Scientist: The target is a thioredoxin domain-containing protein from Weeksellaceae, and the site of interest spans a helix, strands and neighbouring loops.

The target sequence is MNKFLKQKRNIFILCAALISFGIKANQPSINDFKSPNHSHKVENPTNEDLVFMGENGKKVSLKELKGKVVFVNLWATWCGPCVEEMPTINNLKNKFNGNSNIVFVLLDVEGNIAKSKKFMKGKNYDLPVYIAGKKIPSEYFQGAIPTTLIFNKNGELEANIKGGTDFDRPEVYEFLKNLTEK

The starting binder, a nanobody, is QVQLVESGGGLVQAGGSLRLACIASGRTYSNYFRAWFRQAPGKEREFVAAINRSGTSTYYGESVKGRFTISRDNAKNTVYLQMNRLKPEDTAVYFCAAMDPGGLLFRGPEDYAFWGQGTQVTVSS

Colleague: All structures and binding effects discussed here are predicted rather than measured. Residues are numbered sequentially along each chain, without an antibody numbering scheme.

Scientist: The first step is p.Phe106Lys in the binder's CDR3 loop. The starting design has no reliable pose, so Phe106 has no assignable partners. Is binding better or worse?

Colleague: Worse, by prediction. The binder still finds no definite placement, so contacts cannot explain the decline. Phe106 stays.

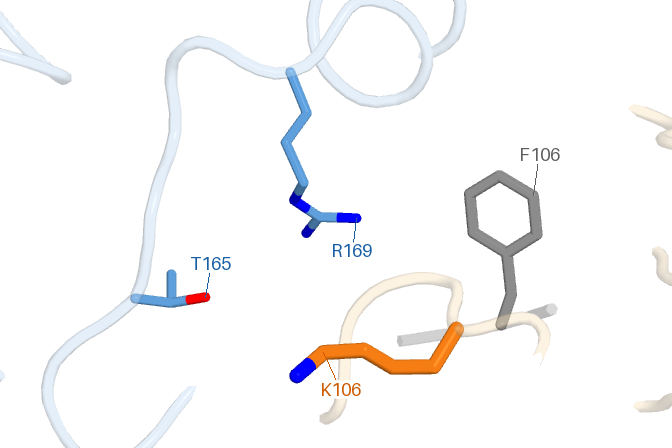
The p.Phe106Lys substitution near target Thr165 and Arg169, with the old binder laid onto the new pose, the old side chain gray, the new one orange and target residues blue. Only one of the repeated predictions is pictured each time, with dashes for its possible hydrogen bonds; the description keeps to bonds found in a majority of the models.

Scientist: I'm tempted to skip p.Leu104Ile/p.Leu105Phe, at two CDR3 leucines that also lack defined contacts. Would I miss a better binder?

Colleague: Yes, predicted binding is far better, and this becomes the current lead. Ile104 nestles against target Ile161, Phe167, Val172 and Phe175, while Phe105 lies against target Thr165, Arg169, Glu171 and Val172. A branched side chain in a hydrophobic patch, with a broad ring alongside, plausibly anchors the loop, though neither substitution can be credited alone.

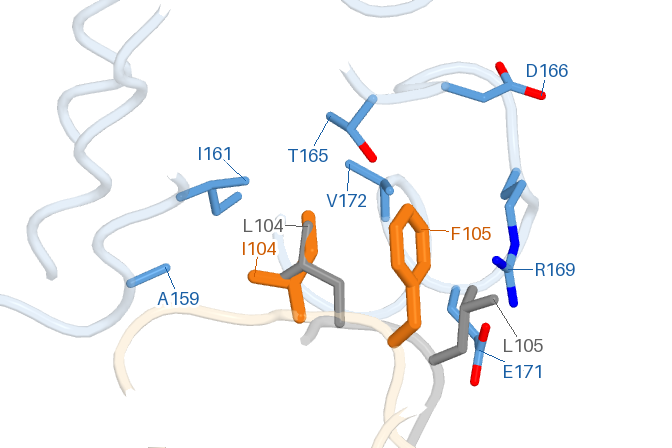
The p.Leu104Ile/p.Leu105Phe pair with target Ile161, Thr165, Arg169, Glu171 and Val172.

Scientist: Binder Tyr32 in CDR1 rests on target Glu158 and Ala159. Binder Arg53 in CDR2 contacts and hydrogen-bonds to target Leu157 and Glu158. How would p.Tyr32Leu/p.Arg53Leu fare?

Colleague: Likely far worse than the current lead, with no dependable pose remaining. Leucine offers neither tyrosine's ring nor arginine's side-chain hydrogen bond to the Leu157 backbone, and either loss could matter.

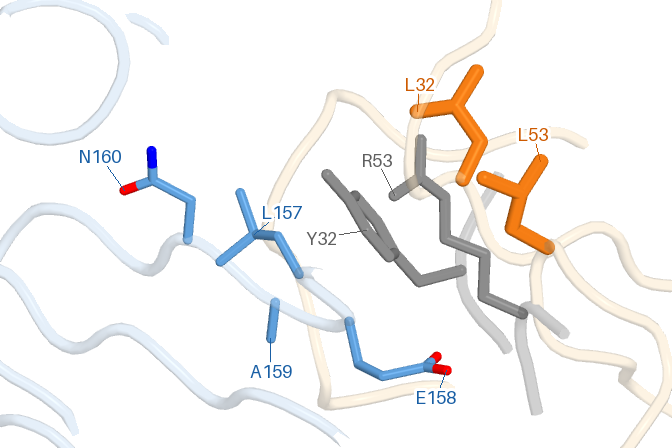
The p.Tyr32Leu/p.Arg53Leu pair with target Leu157, Glu158, Ala159 and Asn160.

Scientist: Binder Phe33 in CDR1 touches target Phe175, and binder Phe106 leans on target Glu171 while making a backbone hydrogen bond to it. Would p.Phe33Ile/p.Phe106Ile make the complex more or less stable?

Colleague: Far less stable in the prediction, which no longer places the binder reliably. Isoleucine may be a poor replacement for a flat ring against the target helix, at either position or both. Both phenylalanines stay.

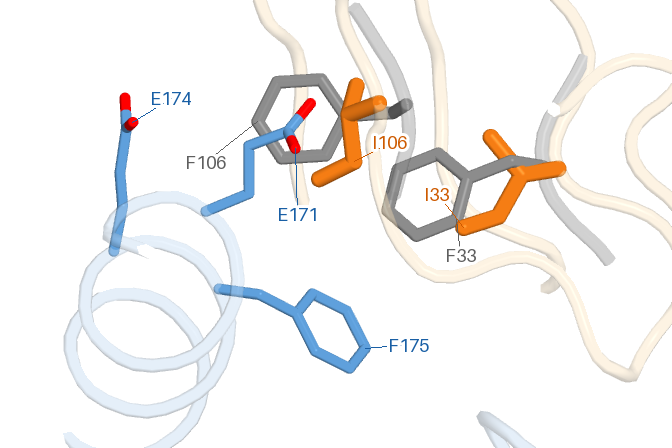
The p.Phe33Ile/p.Phe106Ile variant laid onto the earlier pose, with target Glu171, Glu174 and Phe175.

Scientist: Binder Gly102 in CDR3 shares a backbone-to-backbone hydrogen bond with target Asn160. Evaluate p.Gly102Asn against the current lead.

Colleague: It probably underperforms. Asn102 instead contacts target Lys162 and hydrogen-bonds to its backbone. Binder Tyr32 loses target Ala159, and binder Ser54 loses its backbone bond to target Glu158. Glycine may allow a close approach that a side chain disturbs, and it is retained.

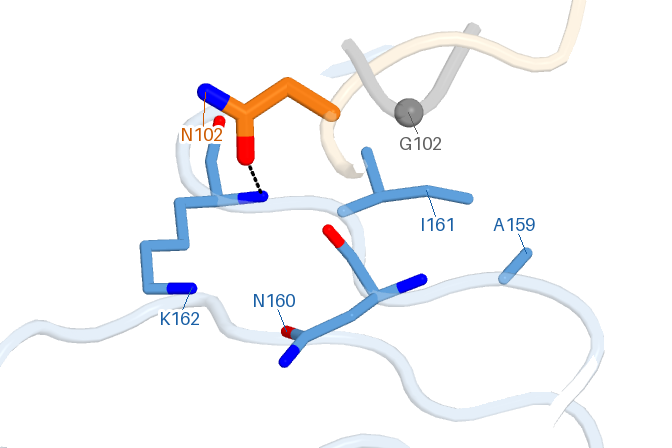
The p.Gly102Asn substitution with target Ala159, Asn160, Ile161 and Lys162.

Scientist: Binder Tyr59 in CDR2 touches target Glu174 and hydrogen-bonds to Asn178. I wonder whether p.Tyr59Phe weakens binding.

Colleague: It is predicted to strengthen it, in fact, and joins the current lead. Phe59 lies against target Glu174, Phe175 and Asn178, while binder Ser57 gains contact with Phe175 and a hydrogen bond to Asn178. Removing the hydroxyl seems to let both residues settle against the helix.

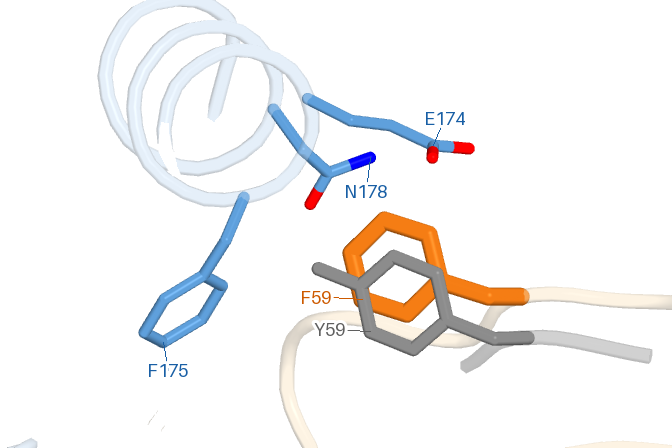
The p.Tyr59Phe substitution with target Glu174, Phe175 and Asn178.

Scientist: In this lead, binder Gly102 only grazes target Asn160 and Ile161. Does p.Gly102Asn now leave binding better or worse?

Colleague: Worse again, as modelled. Asn102 merely brushes target Asn160, Ile161 and Lys162, the binder shifts, and its Arg53 no longer rests against target Leu157. The added side chain apparently disturbs the fit for little return.

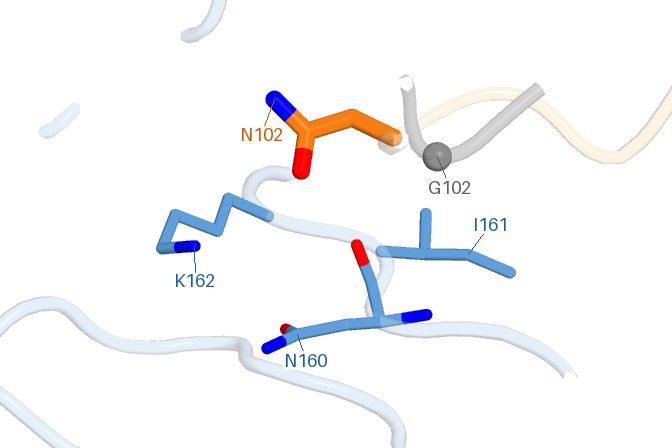
The p.Gly102Asn substitution with target Asn160, Ile161 and Lys162.

Scientist: Binder Thr56 in CDR2 makes a backbone hydrogen bond to target Lys182, and binder Pro101 in CDR3 skims target Asn160. Would dropping p.Thr56Ile/p.Pro101Glu mean missing a better binder?

Colleague: Yes, it is expected to bind better, and both substitutions carry forward. In a shifted pose, Ile56 meets target Asn152, Leu179 and Lys182, while Glu101 hardly reaches target Phe12. Added nonpolar contact at position 56 is a plausible reason, but this step does not separate the two.

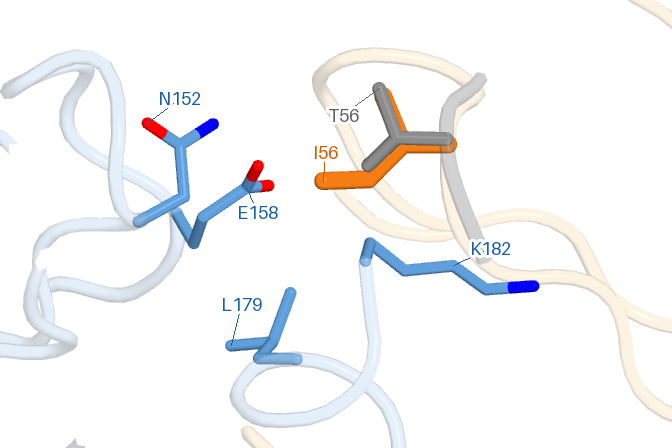
The p.Thr56Ile substitution with target Asn152, Glu158, Leu179 and Lys182.

Scientist: Binder Tyr29 in CDR1 has no lasting target contact, while Ser54 in CDR2 hydrogen-bonds to target Glu158 through both backbone and side chain. Were the binder to carry p.Tyr29Phe/p.Ser54Thr, how would it fare?

Colleague: Likely on par with the current lead, which stands. Phe29 is equally uninvolved. Thr54 touches target Glu156 and Glu158, keeping the side-chain bond but losing the backbone one, and binder Ile56 gains a backbone bond to target Lys182. The gains and losses may cancel.

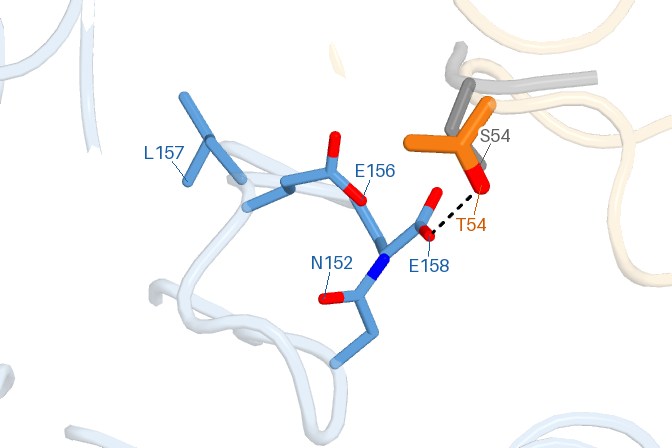
The p.Ser54Thr substitution with target Asn152, Glu156, Leu157 and Glu158.

Scientist: Binder Tyr32 still rests on target Glu158 and Ala159, and Ser57 in CDR2 touches target Phe175 and hydrogen-bonds to Asn178. With p.Tyr32Arg/p.Ser57Ala, is the complex more or less stable?

Colleague: Less stable, by prediction. Arg32 finds no steady partner, and Ala57 touches target Phe175 and Asn178 without the hydrogen bond. The pose moves, and binder Ser54 loses its backbone bond to target Glu158. The missing ring, the missing hydroxyl or both could be responsible.

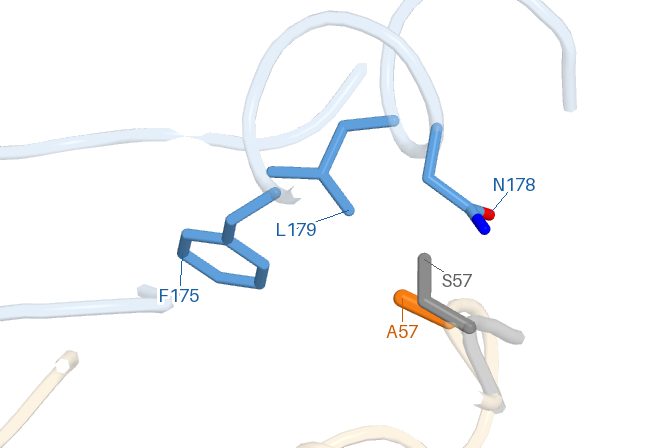
The p.Ser57Ala substitution with target Phe175, Asn178 and Leu179.

Scientist: Evaluate p.Ser54Thr/p.Phe59Tyr. Binder Ser54 hydrogen-bonds to target Glu158, and binder Phe59 covers target Glu174, Phe175 and Asn178.

Colleague: It probably underperforms the current lead. Thr54 again trades its backbone bond for contact with target Glu156 and Glu158. Tyr59 hydrogen-bonds to target Asn178 but leaves Phe175, as do binder Asn52 and Ser57 in the shifted pose. Binder Phe106 also loses its backbone bond to target Glu171. The earlier steps suggest that tyrosine's hydroxyl is the likelier cause.

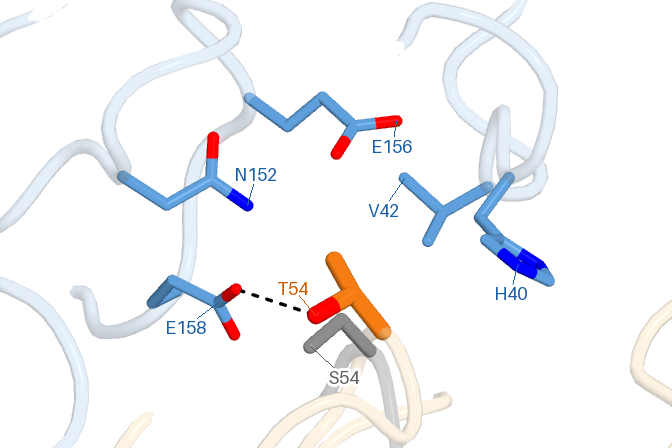
The p.Ser54Thr substitution with target His40, Val42, Asn152, Glu156 and Glu158.

Scientist: Binder Asn52 in CDR2 hydrogen-bonds to target Glu158 and touches Phe175. Might p.Asn52Ser make a weaker binder?

Colleague: No, it is computed to be stronger and becomes the current lead. Ser52 keeps both interactions. As the pose adjusts, binder Arg53 gains a backbone hydrogen bond to target Glu158, and binder Ser54 bonds to target Asn152. The shorter side chain may let CDR2 seat more closely.

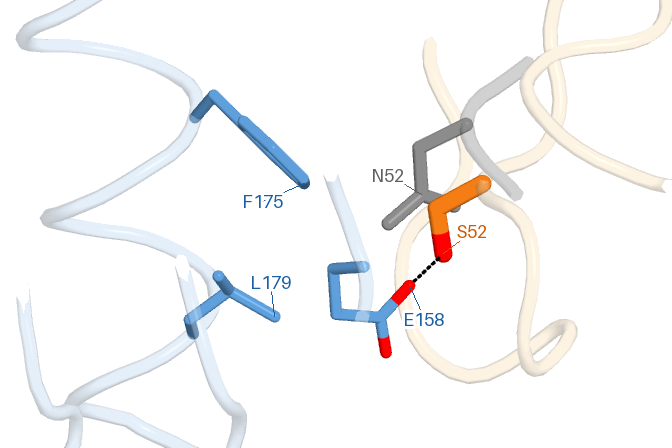
The p.Asn52Ser substitution with target Glu158, Phe175 and Leu179.

Scientist: Binder Ser54 now hydrogen-bonds to both target Asn152 and Glu158. Tell me whether p.Ser54Thr alone leaves binding better or worse.

Colleague: Neither; predicted binding is about equal, so serine stays. Thr54 keeps both bonds to target Glu158 and presses against it and Glu156, but loses the Asn152 bond. The added methyl's contacts may offset that loss.

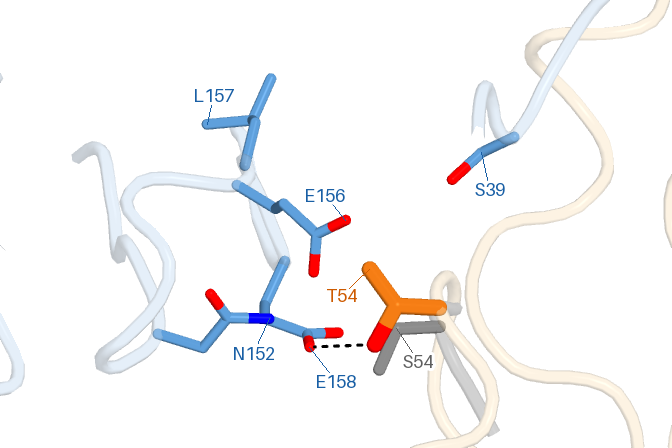
The p.Ser54Thr substitution with target Ser39, Asn152, Glu156, Leu157 and Glu158.

Scientist: I'm inclined to drop p.Phe59Glu, which replaces the binder ring lying on target Glu174, Phe175 and Asn178. Would I miss anything?

Colleague: No, drop it; predicted binding falls sharply. Glu59 hydrogen-bonds to target Asn178 but brings a negative charge close to Glu174, and binder Arg53 loses its packing against target Glu158. Repulsion and the lost ring probably outweigh the new bond, even though binder Asp111 no longer sits near the like-charged target Glu171.

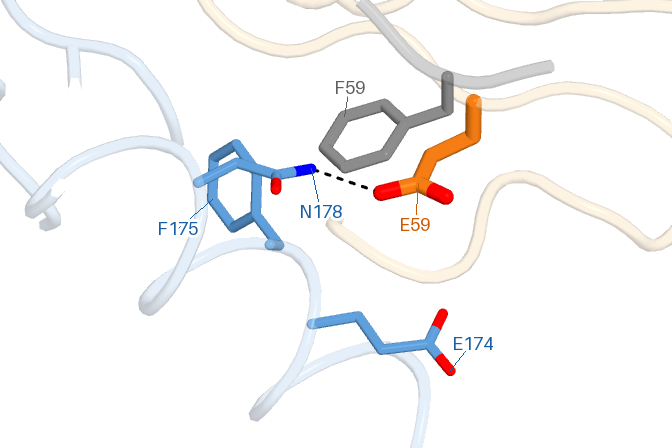
The p.Phe59Glu substitution with target Glu174, Phe175 and Asn178.

Scientist: Binder Ile56 leans on target Lys182, and binder Gly102 pairs backbones with target Asn160. How would p.Ile56Gln/p.Gly102Asn fare?

Colleague: Likely far worse than the current lead. Gln56 touches target Asn152 instead, and Asn102 meets target Ala159 and Asn160 without the backbone bond. Asn102 alone is unfavorable in earlier leads, so it probably contributes, but glutamine's share is unresolved.

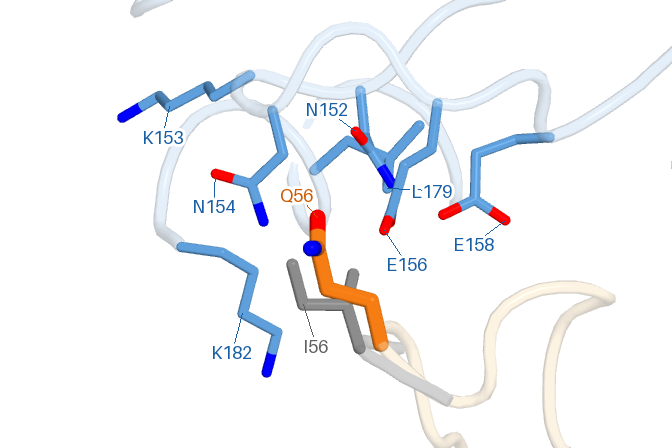
The p.Ile56Gln substitution with target Asn152, Glu158, Leu179 and Lys182.

Scientist: Which design is best overall?

Colleague: The one carrying p.Asn52Ser/p.Thr56Ile/p.Tyr59Phe/p.Pro101Glu/p.Leu104Ile/p.Leu105Phe. It has a confidently modelled interface and is predicted to bind far better than the start.

Its sequence is QVQLVESGGGLVQAGGSLRLACIASGRTYSNYFRAWFRQAPGKEREFVAAISRSGISTFYGESVKGRFTISRDNAKNTVYLQMNRLKPEDTAVYFCAAMDEGGIFFRGPEDYAFWGQGTQVTVSS

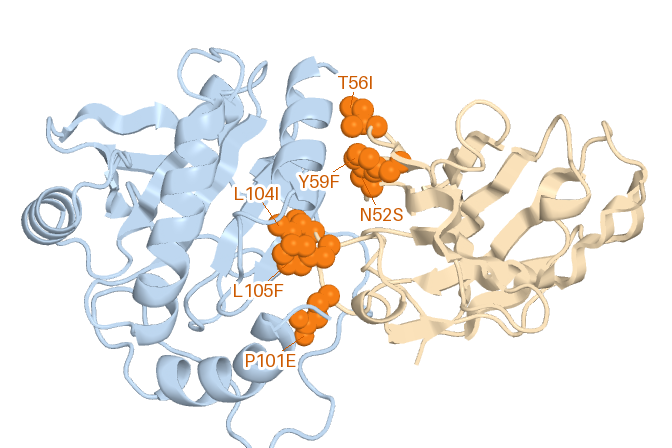
The whole final complex, with the target pale blue, the binder pale orange and side chains that differ from the start as orange spheres.

Scientist: So what does this target want from a binder?

Colleague: The predictions favor hydrophobic cover around target Phe175 and Val172, supplied by binder Ile104 and the rings of Phe33, Phe59 and Phe105. Beside that core they favor small hydrogen-bonding side chains: binder Ser52 and serine or threonine at 54 for target Glu158, and binder Ser57 for target Asn178.

Binder Tyr32, Arg53 and Gly102 hold the target stretch from Leu157 to Asn160, and binder Ile56 meets target Lys182. Binder Phe106 and Arg107 engage target Glu171, with Arg107 also forming a salt bridge to target Glu174. Several of these preferences rest only on paired substitutions or modelled contacts.

In the binder, the predictions disfavor tyrosine and especially glutamate at 59, asparagine at 102, and the paired replacements that remove rings at 32, 33 and 106.